# Designing a minibinder against a RelE/RelB antitoxin

How can a small helical protein grip a surface that mixes acidic, basic and nonpolar chemistry? This site posed that problem. Glutamates and an aspartate lay among strands and loops, close to isoleucines, while a neighbouring stretch offered lysine, arginine, tyrosine and proline. A binder had to cover nonpolar surface without stripping water from charged groups that it could not supply with a partner.

The target was the antitoxin of a RelE/RelB toxin-antitoxin system from Bacillota, possibly just one domain of it. All the structures and binding effects described here were computed, and none was measured.

Target sequence: MVPKKVGVIMQEVINATDVRRDWGRFIDNVVRLKPSLVKRNRDYLAAMSLEHLEVVLTPYRFTIEYEKEADDSLSGSLKELDIIANAASLGALKTEFAKELIEYAQEYMDEFDKYYGAPNRKAHFPYVMRVLIQKDEDAVRGLLDA

Starting binder, 65 residues long: QNRREVFREVLEAHRELKAAFKAYIEADRSGNPDDFEIARAIRRVEVTYAKYQEAKKRWFESARQ

Modelled complex:
């Protein structure tokens, strides 16, 4: 009998039964050593620490383009998402975008099938994840470039 | 021409896109959506998204003058 090739390049794929049998060891390996692939029947899952996921998501940042209004306020939009905001200063505009990004990212996950499956929004997913893994609003604000 | 007028077009297209997307979410959330209603909502999201992206592209290009 010739062993079949695993459907992914990674040779070590952990069975879900083995994960369940020793959950503590699985967590320690994923956090302290490296990401893992887990298989249950025909389904594959990837497990990684948030630290490693942050590295994977490094390119997913936001660019603000803005215009000064007649009342000296700033109106801007994000290049990467369909979000627009207005604020009195660039600093305040960044804070407003951070709040809008968090709200959008939470809504995306709350209604995942509808957002991920919607026209033109699948590409937003890595940006949404980059927002969701941040510690707080200030960290999200740090993802914005003007 | 001027960036303020181009940005106003972005705001209008954005508002249309938000309304189209909200209608899509509401149609799908009803539980037993009409296939025609869902298809129309999807088409409208696609159209408004394209308009929004074109308006943004013109706005970004106007910033480079």
């Amino acid at each position: 009998m010739v062993p079949k090739k695993v459907g992914v390049i990674m040779q070590e794929v952990i069975n879900a039964t083995d994960v369940r049998r020793d959950w503590g060891r699985f967590i320690d390996n994923v956090v302290r050593l490296k990401p893992s692939l887990v298989k249950r029947n025909r389904d594959y899952l990837a497990a990684m620490s948030l630290e490693h996921l942050e590295v994977v998501l490094t390119p997913y940042r936001f660019t603000i383009e803005y215009e000064k209004e007649a009342d000296d306020s700033l109106s801007g939009s994000l290049k990467e998402l369909d979000i627009i905001a207005n604020a009195a200063s660039l600093g305040a505009l960044k804070t407003e975008f951070a709040k809008e990004l968090i709200e959008y990212a939470q809504e995306y996950m709350d209604e995942f099938d509808k957002y991920y499956g919607a026209p033109n929004r699948k590409a937003h997913f890595p940006y949404v994840m980059r927002v969701l893994i941040q510690k707080d609003e200030d960290a999200v604000r740090g993802l914005l470039d003007a | 021409q001027n960036r303020r007028e181009v940005f106003r077009e972005v705001l209008e297209a954005h508002r249309e896109l938000k309304a189209a997307f909200k209608a899509y979410i509401e149609a799908d959330r009803s539980g037993n959506p009409d296939d025609f209603e869902i298809a129309r909502a999807i088409r409208r999201v696609e159209v408004t998204y394209a308009k929004y992206q074109e308006a943004k592209k013109r706005w970004f290009e106007s910033a480079r003058q």

The binder met the target with two helices. Helix 1 ran from R3, paired with the target's E67, past the target's I84 and D82, to R29, paired with E111. Helix 2 returned from the target's P119 to the strand carrying E65, Y66 and E67. Throughout, residues numbered 65 or higher are the target's, and lower numbers are the binder's. Each trial altered the incumbent, meaning the best design up to that point, and was compared with it.

## 1. L17→Y

With L17→Y in helix 1, the design was predicted to bind worse. Leucine had rested against the target's D82; tyrosine kept that contact and added a hydrogen bond to R121. The contacts alone did not explain the loss, although a hydrogen bond may gain little when both partners must first give up water. L17 stayed.

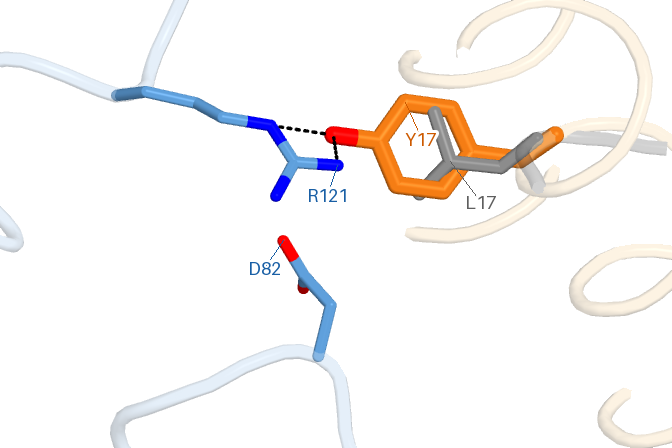
L17→Y beside target D82 and R121, with the old side chain gray, the new one orange and target residues blue. Here and below, any dashes link polar atoms that lie close in one sampled model; the text goes by what most predictions agree on, which may be fewer bonds.

## 2. F7→W and L11→E

The helix 1 pair F7→W and L11→E was predicted to boost binding. Phenylalanine had lain over the target's S75 and G76. Tryptophan covered both, reached I84 and hydrogen-bonded to S75. Glycine has no side chain, so it leaves room for a broad ring to lie close to a strand. Meanwhile E11 only grazed I84 and N86, where leucine had leaned on I84.

Tryptophan offered the more obvious explanation, but neither substitution was tested alone. Both entered the incumbent.

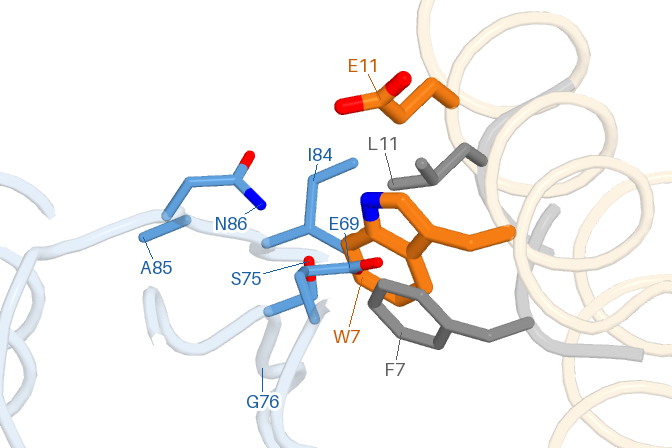
F7→W and L11→E with target E69, S75, G76, I84, A85 and N86.

## 3. E11→D

Predicted affinity was lower after E11→D. The shorter aspartate sat against the target's I84, which glutamate had merely brushed along with N86. That may have brought a charge too near nonpolar surface, and aspartate is also a poorer helix former. E11 was retained.

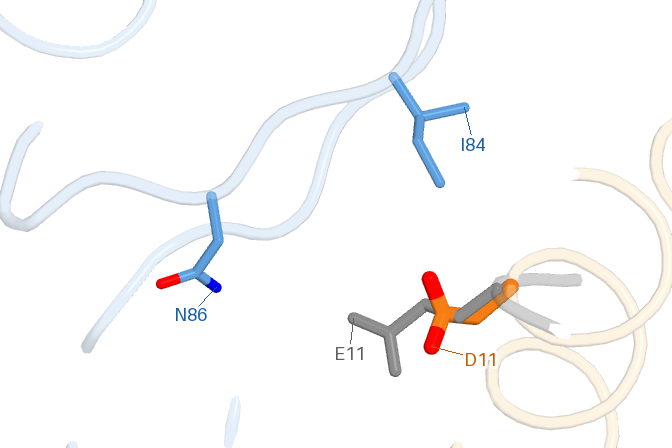
E11→D near target I84 and N86.

## 4. E11→K, L17→I and Y52→R

Combining E11→K and L17→I in helix 1 with Y52→R in helix 2 gave a design expected to be a much weaker binder. K11 settled against the target's I84, while I17 left D82 and scarcely reached R121. R52 formed a salt bridge with D82 but lacked tyrosine's contact with I84. Farther away, Y24 lost its contact with A118 and its hydrogen bond to the K114 backbone, though it now touched K114 and D28 paired with that lysine.

The new salt bridges apparently could not make up for what was lost. No single substitution could be blamed, and all were discarded.

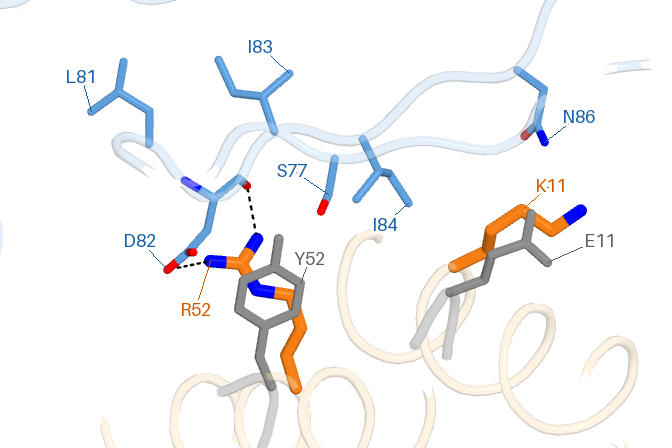
Y52→R and E11→K with target S77, L81, D82, I83, I84 and N86.

## 5. R3→H, R4→V and H14→V

The design carrying R3→H, R4→V and H14→V, all in helix 1, was predicted to bind more weakly. H3 touched the target's E67 without arginine's salt bridge, and position 4 remained peripheral. V14 still met I84, but its hydrocarbon side chain could not replace histidine's hydrogen bond to the D82 backbone. Hydrogen bonds from W7 to S75 and from Y24 to the K114 backbone also disappeared. This combined loss of polar contacts plausibly mattered, and the incumbent stood.

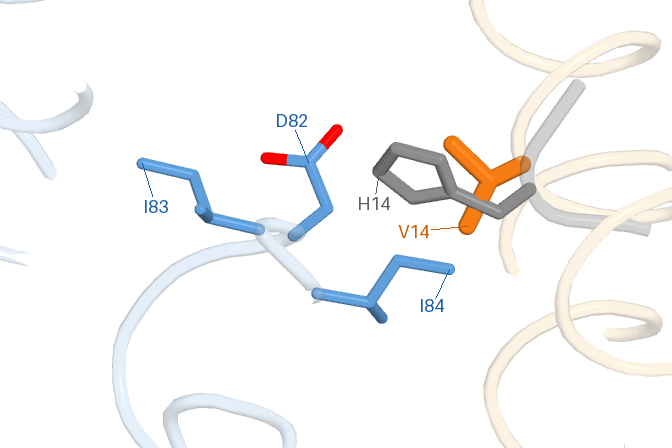
H14→V beside target D82, I83 and I84.

## 6. F60→V

F60→V, late in helix 2, was predicted to make the design bind more tightly. Phenylalanine had pressed against the target's E65, whereas valine hardly touched it, and the neighbouring W59 gained contact with S77. A bulky ring may have been a poor neighbour for a carboxylate that prefers water, or removing it may have let W59 settle. V60 was carried forward.

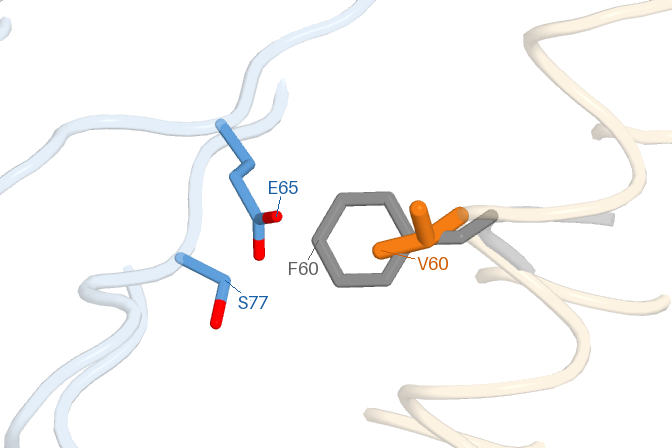
F60→V with target E65 and S77.

## 7. R29→Y, Y49→L and W59→L

Together, R29→Y in helix 1 and Y49→L and W59→L in helix 2 were predicted to diminish binding sharply. W59 had spanned the target's E65, Y66, E67, S75, G76 and S77; leucine made no lasting contact at all. Y29 also disengaged, giving up the salt bridge to E111, while L49 still met N120. W7, V10 and Y52 all lost touch with I84.

Removing the broad tryptophan ring was a likely contributor, though its share was not isolated. None of these substitutions was kept.

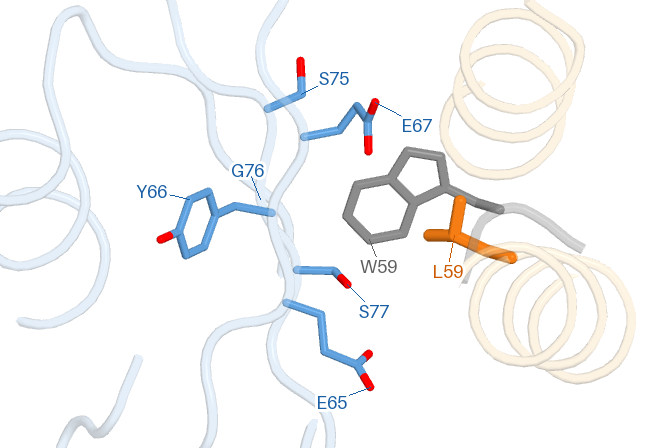
W59→L with target E65, Y66, E67, S75, G76 and S77.

## 8. D28→L, V45→E and A63→I

With D28→L in helix 1 and V45→E and A63→I in helix 2, the design was predicted to bind better. E45 preserved valine's contact with the target's P119 and added a salt bridge to R121. L28 lay against K114, as aspartate had, and I63 against E67, as alanine had. The larger nonpolar groups may have suited the hydrocarbon stems of those charged residues.

Y24 also gained P119 and I25 gained Y115, while F21 lost A118 and V10 lost I84. The credit belonged to the set, which became the incumbent.

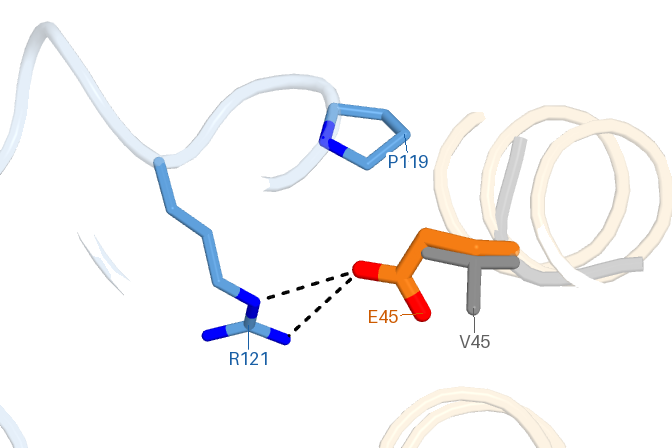
V45→E beside target P119 and R121.

## 9. R3→K, F21→L and I42→S

R3→K and F21→L in helix 1, with I42→S in helix 2, left predicted affinity about the same. K3 formed a salt bridge with the target's E67, which R3 by now only skimmed. L21 met Y115 and R121 just as phenylalanine had, but the small serine largely withdrew from P119. Y49 gained a hydrogen bond to H124, while W59 lost one to E67. Gains and losses may have balanced, and the incumbent remained.

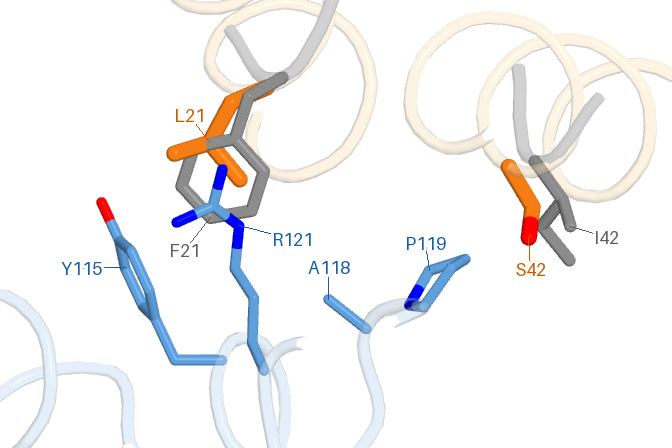
F21→L and I42→S with target Y115, A118, P119 and R121.

## 10. V10→L

V10→L in helix 1 made no appreciable difference to predicted binding. Despite its extra length, leucine was as marginal to the target's I84 as valine had been. Hydrogen bonds from W7 to S75 and from W59 to E67 vanished, suggesting that neither was essential. V10 stayed.

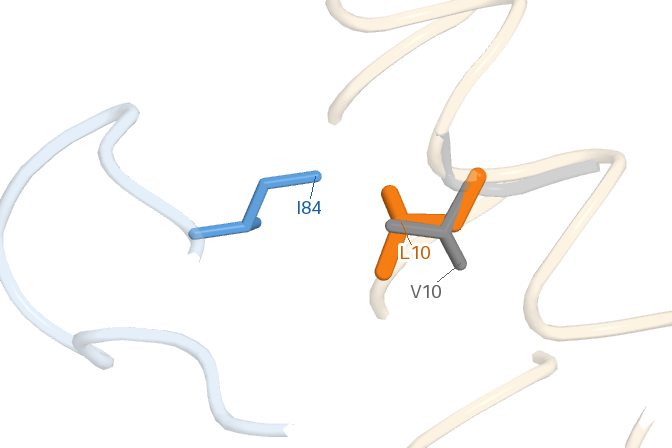
V10→L near target I84.

## 11. Y52→F

After Y52→F, the design was expected to bind about as well as the incumbent. Phenylalanine covered the target's D82 and I84 just as tyrosine had, so the hydroxyl seemed dispensable. The arginine of trial 4, by contrast, had not held I84. With no advantage to the change, Y52 was retained.

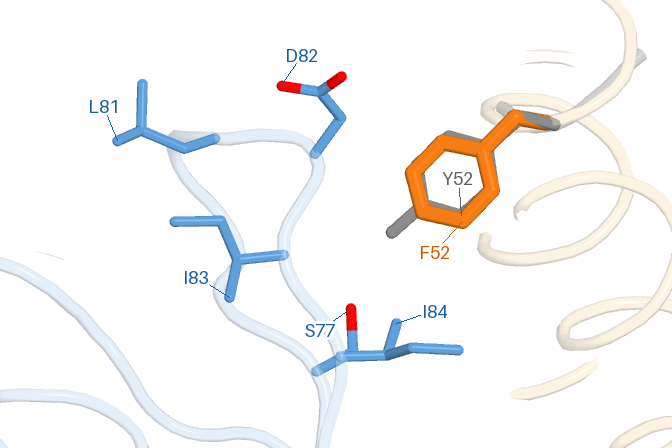
Y52→F with target S77, L81, D82, I83 and I84.

## 12. F21→L and I42→S

Predicted affinity held level with F21→L and I42→S. Leucine again preserved the contacts with the target's Y115 and R121. Serine only brushed P119, and E45 lost contact with that proline, while Y49 reached R121 and H124. Thinner coverage of P119 was apparently tolerable in this combination, but the pair was not adopted.

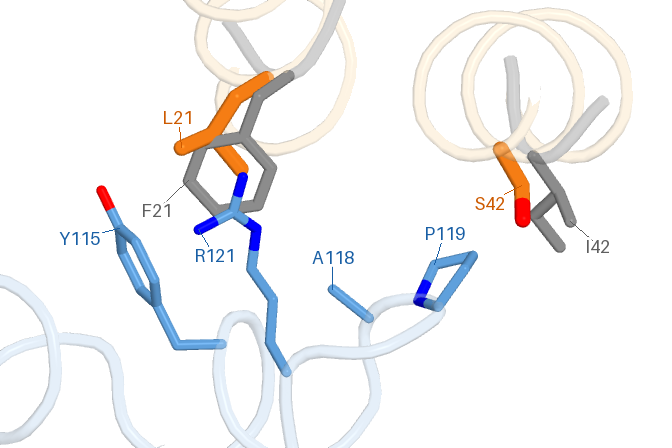
F21→L and I42→S near target Y115, A118, P119 and R121.

## 13. R3→K and F21→L

Pairing R3→K with F21→L was predicted to leave binding essentially unchanged. Lysine restored the salt bridge to the target's E67, and leucine stood in for the ring against Y115 and R121. Y24 regained its hydrogen bond to the K114 backbone, but it and E45 left P119. A salt bridge near a helix end is often exposed to water, which may explain the lack of benefit. The incumbent stood.

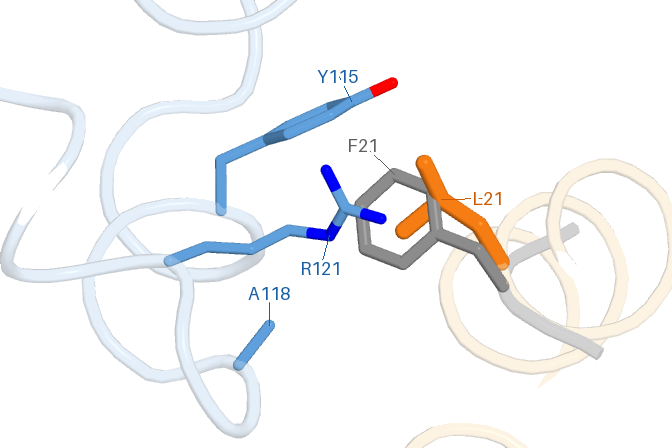
F21→L with target Y115, A118 and R121.

## 14. F21→L and Y52→F

The F21→L and Y52→F design was expected to be neither a stronger nor a weaker binder. Both side chains kept their predecessors' target partners: Y115 and R121 for L21, and D82 and I84 for F52. Nonpolar coverage seemed sufficient at both positions. Neither substitution was carried forward.

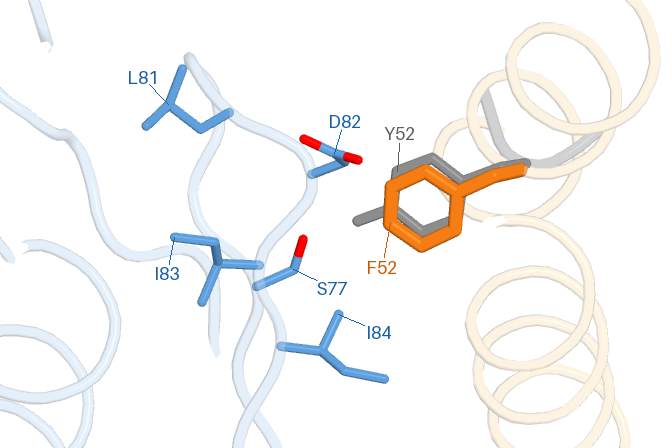
Y52→F beside target S77, L81, D82, I83 and I84.

## 15. R3→K, F21→L and Y52→F

Bringing R3→K, F21→L and Y52→F together again gave similar predicted affinity. K3 paired with the target's E67, L21 and F52 preserved the old contacts, and R29 gained a salt bridge to E107. Against that, Y24 and E45 left P119, and W59 lost its hydrogen bond to E67. These conservative changes did not add up to an improvement, so the incumbent remained.

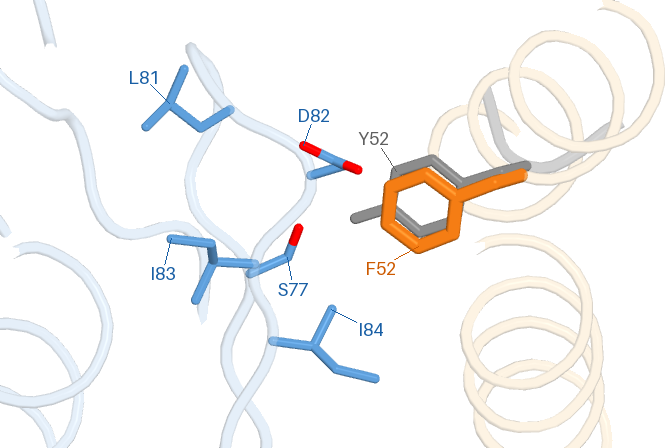
Y52→F amid target S77, L81, D82, I83 and I84.

## 16. F21→L and R64→H

F21→L with R64→H was predicted neither to boost nor to diminish binding. L21 stayed against the target's Y115 and R121. At the end of helix 2, arginine had only grazed E65, and histidine made no persistent contact, so there was probably little to lose. The pair was set aside.

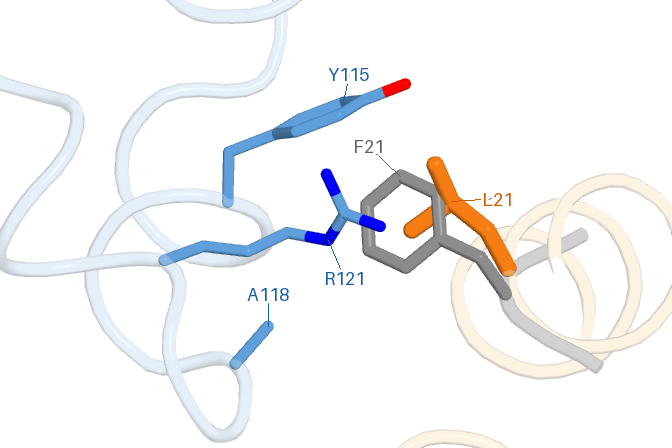
F21→L near target Y115, A118 and R121.

## 17. R4→Q, I42→S and Y52→F

With R4→Q, I42→S and Y52→F, the design was predicted to bind about equally well. Q4 skimmed the target's E69 and A70, much as arginine had skimmed E69, suggesting that the positive charge contributed little. S42 loosened the contact with P119, while F52 maintained those with D82 and I84. The incumbent was kept.

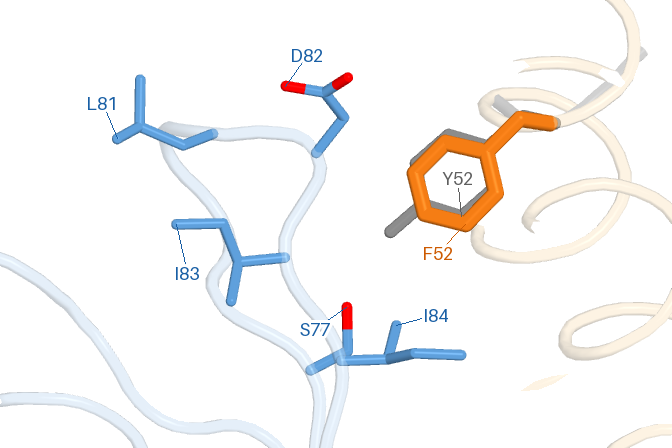
Y52→F alongside target S77, L81, D82, I83 and I84.

## 18. R3→M, I42→V and K56→Q

Predicted binding barely moved with R3→M, I42→V and K56→Q. Methionine, like arginine, only brushed the target's E67, and valine retained isoleucine's contact with P119. In helix 2, Q56 hydrogen-bonded to S77 in place of lysine's bond to the L78 backbone. One polar attachment may have compensated for the other. None of the substitutions was adopted.

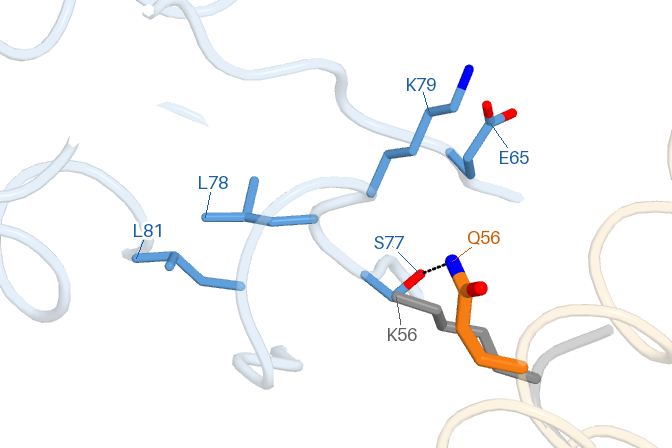
K56→Q with target E65, S77, L78, K79 and L81.

## 19. V10→L and R64→H

V10→L together with R64→H yielded a predicted affinity close to the incumbent's. This time L10 rested against the target's I84 and H64 hydrogen-bonded to E65, where the original residues had made only glancing contact. However, W7 lost its hydrogen bond to S75 and W59 let go of E67. The new contacts brought no net benefit, and the incumbent stayed.

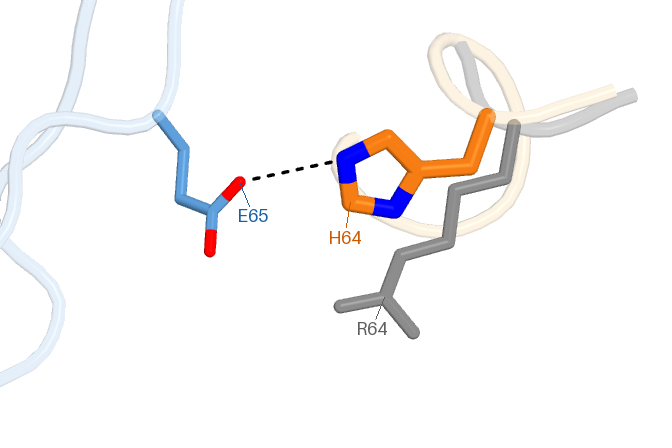
R64→H beside target E65.

## What this target wants from a binder

The best design was that of trial 8, carrying F7→W, L11→E, D28→L, V45→E, F60→V and A63→I. It was predicted to bind far better than the starting design, and its interface was modelled with confidence.

Final binder: QNRREVWREVEEAHRELKAAFKAYIEALRSGNPDDFEIARAIRREEVTYAKYQEAKKRWVESIRQ

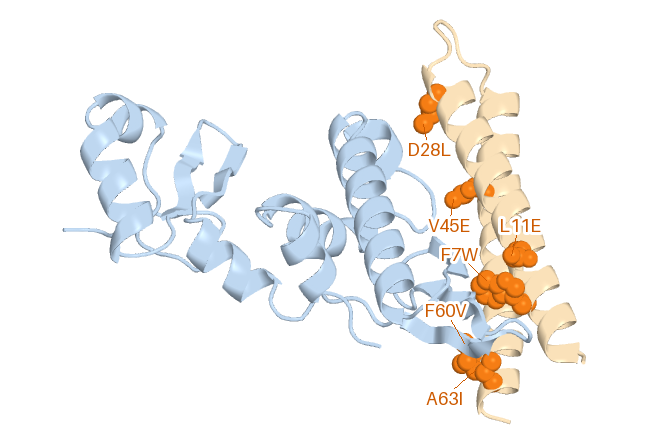
The whole final complex, with the target pale blue, the binder pale orange and side chains that differ from the start as orange spheres.

The predictions favored broad rings over the target's strands: binder W7 across S75, G76 and I84, and W59 across E65, Y66, E67 and G76, with a small valine next door at position 60. Around the target's D82 and I84, they favored keeping L17, an aromatic ring at 52 and H14 with its hydrogen bond to the target backbone. Glutamate suited position 11 better than aspartate.

Toward the target's K114 to R121, the favored design combined nonpolar contact from F21, Y24, I25 and L28 with salt bridges from R29 to E111 and from E45 to R121. L28 and E45 arrived with I63, so their separate contributions remained unknown. Leucine served as well at 21, and positions 3, 4, 10, 42, 56 and 64 tolerated the changes made in the later trials.

The predictions argued against tyrosine at 17, aspartate at 11 and phenylalanine at 60. Less certainly, because the substitutions came in groups, they argued against shrinking W59, removing the polar groups of H14 or R29, and replacing the ring at 52 with arginine. An extra hydrogen bond or salt bridge was not in itself enough to raise predicted affinity.